# Changing a minibinder against a Rhodococcus XRE family regulator

The target is an XRE family transcriptional regulator from Rhodococcus.

Target sequence: MTITIAQHAEFLTRMHTAIEEAGYTIPQVAEHLGYSEHQLRTPVLSDENPDGLSVDDVYRISRLVDGEMVEWFRALFD

Starting binder sequence: NLPPIDVPEAKRKFRRIIAVLEAELPKASPDNREILEMVIELAQIVIDKPEPPDRQVRFMIELVRWASRFAGIEIPELN

The two are predicted to dock like this:
């Protein structure tokens, strides 16, 4: 049993939307926080996604964009 | 390499974790309070599912561990 591709996609959509609403582009966030654009497009870190963002990475993004990361994570729980 | 999740046991642990975190809320900083409220809410979602997927349970445990480190709260159930 796993978190589905659709759930991961929704998580990324919510995070990317919050980034855009704050006036950033994905490359700008990557540059500011020291991530790659690949990381910002990869589902959250897991055994299946070793290159993904950690929970701490997501938190730092949420602080940069003043986002509600609970709403992003909720997507992974359906 | 990971053992199967004992779902009833995991839910019992999450209920105890929620109780610990709720007790910490009154004394938490604003940033810590936000994190604790998130973890409480998501853990309750997992508890409320009849058969939560193992990966959701494991990710919820990861969230609890991160929050414990972030807020400096000792959570014995994570041992």
């Amino acid at each position: 049993m796993t978190i589905t591709i659709a759930q991961h996609a929704e998580f990324l959509t919510r995070m990317h939307t919050a980034i855009e609403e704050a006036g950033y582009t994905i490359p700008q966030v990557a540059e500011h926080l020291g991530y790659s654009e690949h990381q910002l497009r990869t589902p959250v870190l897991s055994d299946e996604n070793p290159d993904g963002l950690s929970v701490d990475d997501v938190y730092r993004i949420s602080r940069l964009v003043d986002g509600e990361m609970v709403e992003w994570f909720r997507a992974l729980f359906d | 390499n990971l053992p199967p999740i004992d779902v009833p046991e995991a839910k019992r642990k999450f209920r105890r974790i929620i109780a610990v975190l709720e007790a910490e809320l009154p004394k938490a900083s604003p940033d810590n309070r936000e994190i604790l409220e998130m973890v409480i809410e998501l853990a309750q979602i997992v508890i409320d599912k009849p058969e939560p997927p193992d990966r959701q349970v494991r990710f919820m445990i990861e969230l609890v561990r991160w929050a414990s480190r972030f807020a400096g709260i000792e959570i014995p159930e994570l041992n």

Every structure here is computed rather than measured, as is every gain, loss or tie in binding.

## Step 1: E41Q+L42Y+P53K

With E41Q+L42Y+P53K in the binder, predicted binding is far weaker than for the starting design, which remains the parent. In that parent, E41 forms a salt bridge with target R74, L42 nestles against target V70, R74 and F77, and loop residue P53 rests on target M1. The variant cannot be placed reliably on the target. Losing a charge pair and crowding the leucine's site are both plausible causes.

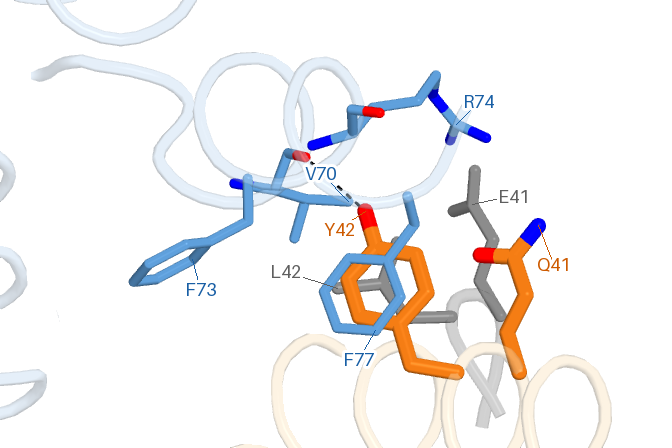
Binder changes L42Y and E41Q, with old side chains in gray, new ones in orange, and target V70, F73, R74 and F77 in blue. Each close-up shows one of several predicted models, with close polar atoms joined by dashes; the discussion ignores those that don't recur across predictions.

## Step 2: E34H+P53H+L63I

E34H+P53H+L63I leaves predicted binding about the same, so the parent stays. On binder helix 2, H34 gives up the salt bridge to target R63. H53 meets target T2 instead of M1, while I63 on helix 3 keeps target V55 and F77 but loses F73. These positions seem to have some latitude, unless opposing effects cancel.

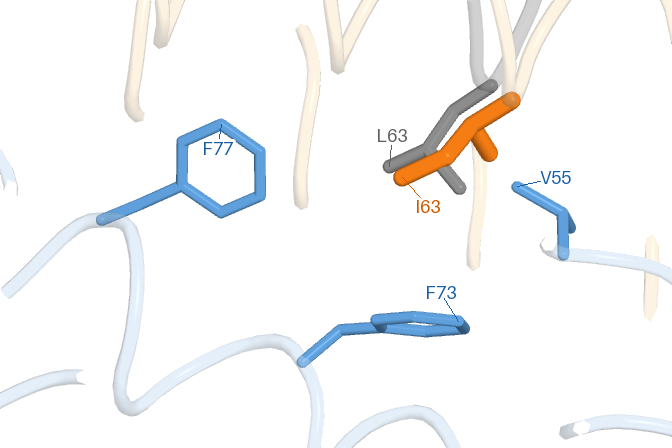
Binder change L63I beside target V55, F73 and F77.

## Step 3: E34K+L63I+W66F

E34K+L63I+W66F gives stronger predicted binding and becomes the parent. Reversing the charge at binder position 34 switches its salt bridge from target R63 to E68, although the positive R63 is still close. I63 touches target F73 and F77 but no longer V55.

On helix 3, F66 still covers target V55, D56 and Y59, though in this model it lacks the tryptophan's M69 contact and hydrogen bond to D56. That aspartate now pairs with binder R69. The new charge pairs may account for the gain, but no single change can take the credit.

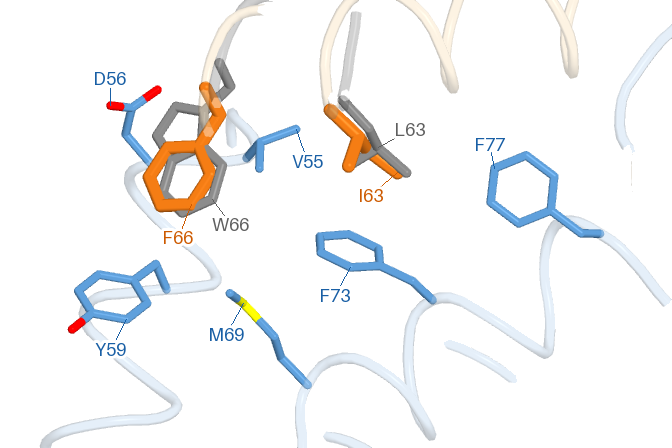
Binder changes W66F and L63I with target V55, D56, Y59, M69, F73 and F77.

## Step 4: E41R+K49R+R69K

After E41R+K49R+R69K, predicted binding is much weaker, and the changes are dropped. All three original residues make polar contacts: binder E41 with target R74, binder K49 with the backbone of target F77, and binder R69 with target D56. No dependable complex emerges for the variant. Setting an arginine opposite R74 is the obvious suspect, though the two conservative swaps also alter reach and hydrogen bonding.

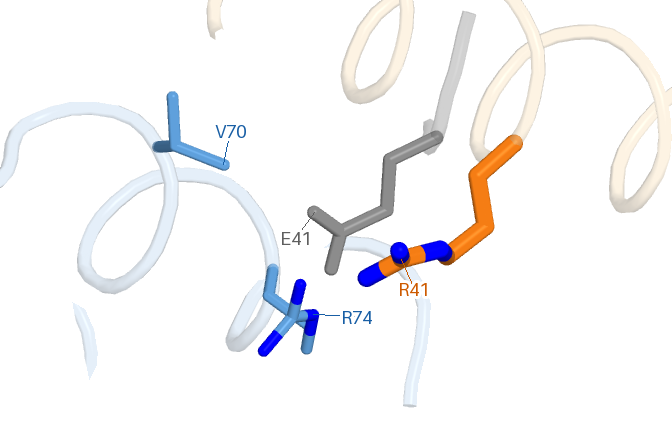
Binder change E41R near target V70 and R74.

## Step 5: K34A+L42F+R69A

K34A+L42F+R69A weakens predicted binding sharply and is not kept. The alanines remove the salt bridges to target E68 and D56. F42 retains the leucine's partners and adds target F73, but binder M38 loses that same ring. Binder K49 and P53 also let go of target F77 and M1, while binder L2 picks up target D47. The larger side chain may be displacing its neighbours just as two charge pairs disappear.

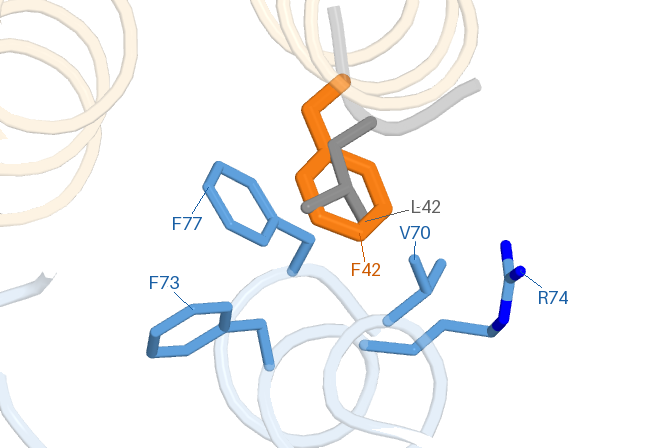
Binder change L42F among target V70, F73, R74 and F77.

## Step 6: R55L+F66Y+R69M

For R55L+F66Y+R69M, predicted binding is far weaker, leaving the parent in place. Contacts thin out along binder helix 3. L55 holds target I3 but loses T2, Y66 holds target V55 and D56 but loses Y59, and neutral M69 cannot replace the salt bridge to D56. Binder F59 also parts from target V55. Any of these losses could contribute.

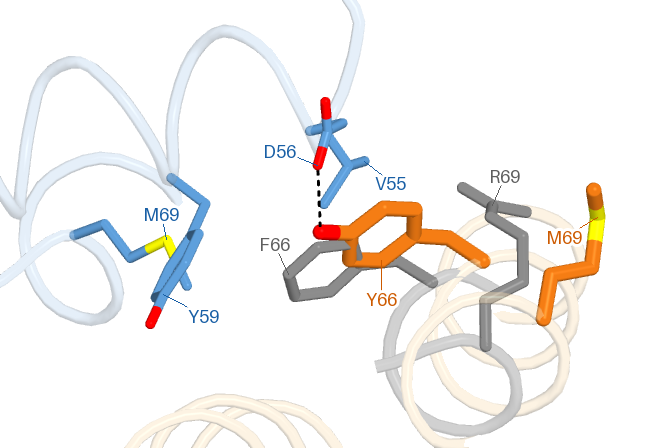
Binder changes F66Y and R69M with target V55, D56, Y59 and M69.

## Step 7: R55E

R55E alone makes predicted binding stronger and is carried forward. Like the arginine, the glutamate lies against target T2 and I3, but it adds a hydrogen bond to the I3 backbone, and binder Q56 now reaches I3 too. A carboxylate can accept a bond from a backbone NH, which an arginine side chain cannot. That probably secures the target's N-terminus well enough to outweigh the nearby negative charge of target E48.

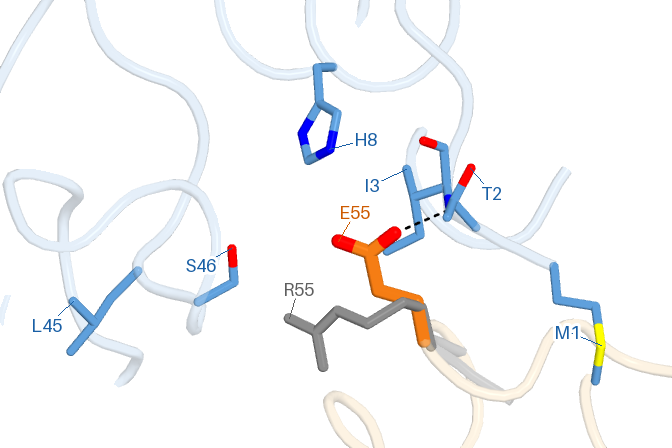
Binder change R55E with target M1, T2, I3, H8, L45 and S46.

## Step 8: L42G+P53E+E62K

With L42G+P53E+E62K, predicted binding is much weaker than for the new parent, which is retained. Glycine removes the side chain that sat against target V70, R74 and F77, and it tends to destabilize helices. E53 keeps target M1 but not T2, and position 62 only grazes the target with either charge. Binder M38 and Q56 lose target F73 and I3, respectively. The emptied hydrophobic site is the likeliest cause, though it is not tested alone.

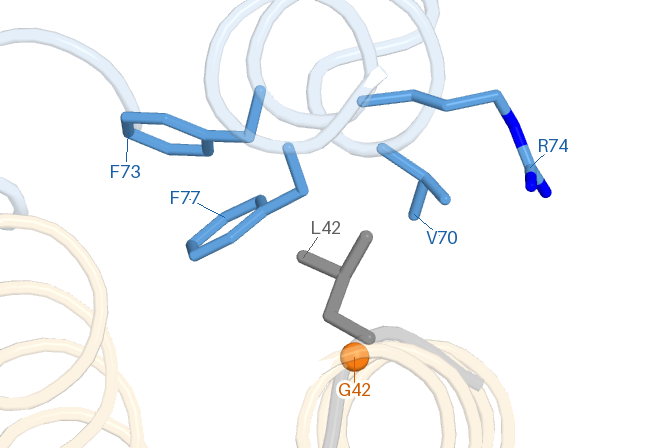
Binder change L42G opposite target V70, F73, R74 and F77.

## Step 9: F66R

F66R results in weaker predicted binding, so phenylalanine stays. In the parent, the ring lies across target V55, D56, Y59 and M69. Arginine leaves this patch to touch target L45 and hydrogen bond to S54. Binder D31 and K34 pick up target Y59, but K34 loses its salt bridge to target E68, and binder P53 leaves target M1 and T2. The largely nonpolar patch appears to suit a ring better than a flexible, charged chain.

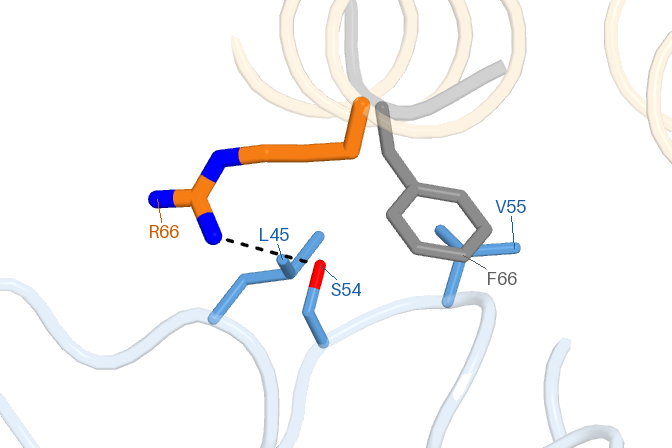
Binder change F66R with target L45, S54 and V55, the old binder superimposed on the new pose.

## Step 10: D31E

Predicted binding is essentially unchanged by D31E, which is not adopted. On binder helix 2, the aspartate only brushes target R63, whereas the longer glutamate hydrogen bonds to target Y59. Binder I63 also gains target V55. A hydrogen bond at the rim may be worth little because water offers the same interaction.

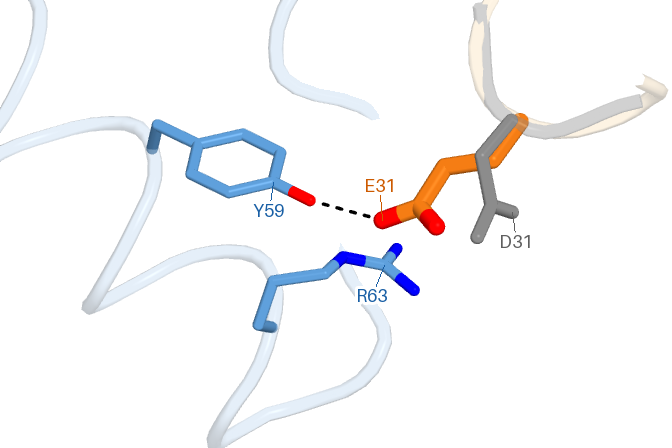
Binder change D31E near target Y59 and R63.

## Step 11: Q56V

With Q56V, predicted binding is weaker, and the parent keeps its glutamine. Both side chains contact target I3 and F77 from helix 3, but valine cannot make the hydrogen bond to the backbone of target L76. Binder L42 also trades target R74 for F73. The missing bond is the simplest explanation, suggesting that this site needs a polar tip as well as packing.

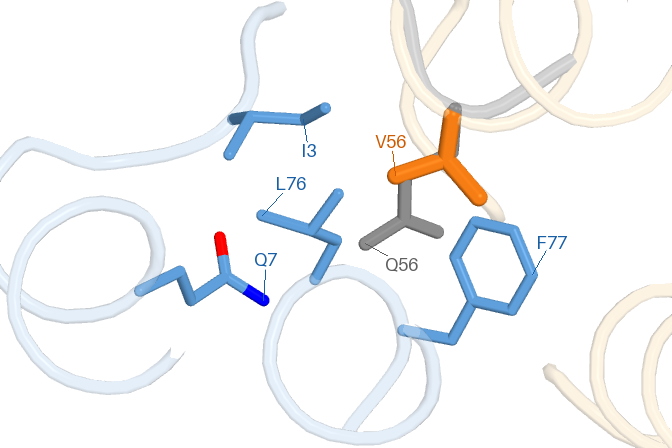
Binder change Q56V with target I3, Q7, L76 and F77.

## Step 12: F70M

F70M has no clear effect on predicted binding, and the parent stands. Methionine leans on target Y59 as the phenylalanine does, and binder D31 gains a salt bridge to target R63. Hydrophobic contact seems sufficient at this end of helix 3, with or without a ring.

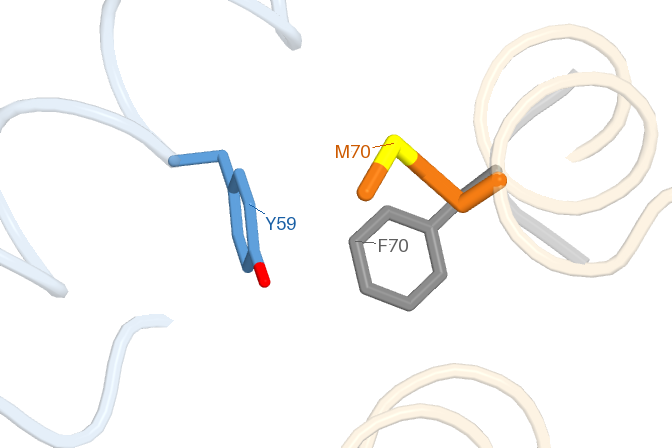
Binder change F70M beside target Y59.

## Step 13: P53S

P53S is about level with the parent in predicted binding and is set aside. Serine preserves the loop's contacts with target M1 and T2, so proline's rigidity appears dispensable. Elsewhere, binder L42 gains target F73, binder F59 loses target F77, and binder E41 approaches the like-charged target E71, with no evident net effect.

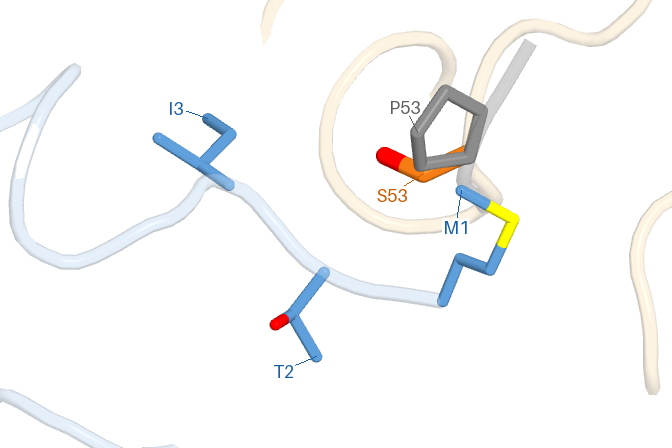
Binder change P53S next to target M1, T2 and I3.

## Step 14: K34M+M38R+E55R

K34M+M38R+E55R makes predicted binding far weaker and is discarded. M34 forfeits the salt bridge to target E68. On helix 2, M38 sits against target M69, V70 and F73, and its replacement keeps only V70 while pairing with target E71. Restoring R55 removes the bond to the target I3 backbone, and binder I35 and Q56 lose target Y59 and I3, respectively. Step 7 suggests that this reversal explains part of the drop, and the new salt bridge evidently cannot cover the combined losses.

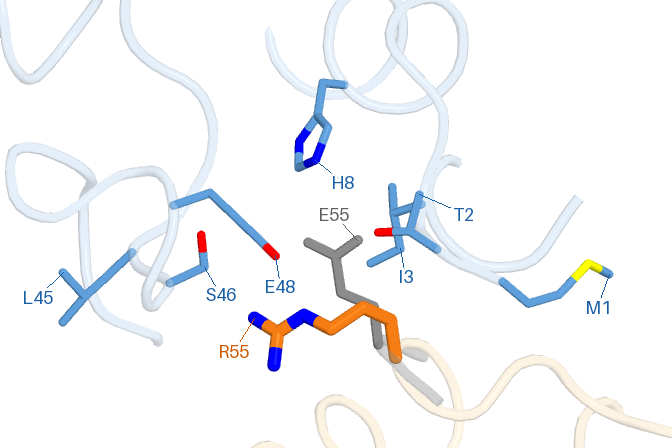
Binder change E55R with target residues including T2, I3 and E48.

## Step 15: E41A+I45E+Q56F

Under E41A+I45E+Q56F, predicted binding is much weaker, so the parent is unchanged. The variant's placement is too uncertain to read contacts from. Judging by the parent, A41 cannot pair with target R74, and F56 cannot hydrogen bond to the target L76 backbone. E45 puts a charge where isoleucine lightly meets target R74 and F77. Their shares of the loss cannot be separated.

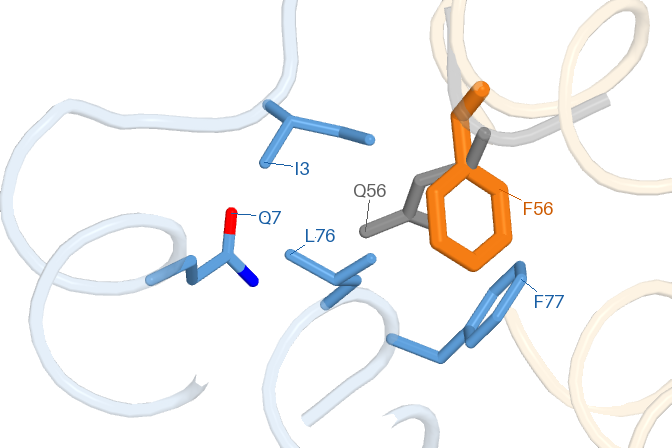
Binder change Q56F with target I3, Q7, L76 and F77, the variant superimposed on the parent's pose.

## Step 16: N1S

N1S leaves predicted binding much as it was and is not retained. The binder's first residue makes no lasting contact with the target as either asparagine or serine, which fits the neutral result.

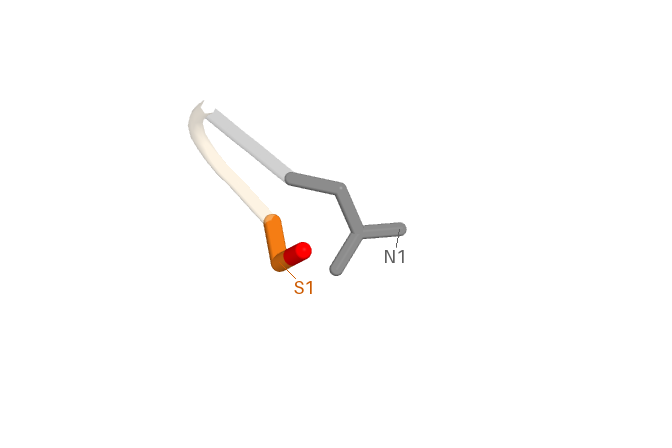
Binder change N1S, with no target residue near enough to draw.

## The resulting design

The best design overall is the one from step 7. It carries E34K+R55E+L63I+W66F, has a confidently modelled interface, and shows stronger predicted binding than the start.

Final binder sequence: NLPPIDVPEAKRKFRRIIAVLEAELPKASPDNRKILEMVIELAQIVIDKPEPPDEQVRFMIEIVRFASRFAGIEIPELN

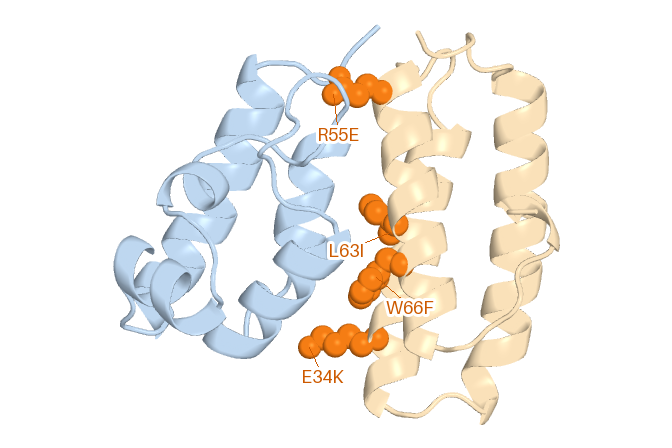
The whole final complex, with the target in pale blue, the binder in pale orange, and side chains that differ from the start as orange spheres.

## What this target wants from a binder

The predictions favor two helices presenting a hydrophobic face to target V55, Y59, M69, V70, F73 and F77. Binder M38, L42, F59, I63 and F66 form its centre, supported by I35, V46, M60 and F70. Phenylalanine is preferred to arginine at 66 in a direct comparison. A medium aliphatic chain looks safest at 42, although the aromatic and glycine replacements all come with other changes. Binder I35, V46, F59 and M60 are never varied, so their roles rest on contacts alone.

Around that face, the predictions favor hydrogen bonds to backbone near the target's two ends: glutamate at binder 55 for target I3, and glutamine at binder 56 for target L76. A single change supports each. They also favor keeping binder K34, E41 and R69 opposite target E68, R74 and D56, though that evidence comes only from combined changes.

Binder positions 1, 31, 53 and 70 each accept a mild substitution with no predicted gain. The changes to avoid are those that put charge into the hydrophobic face, crowd or empty position 42, remove the backbone hydrogen bonds, or disturb the salt bridges at 41 and 69.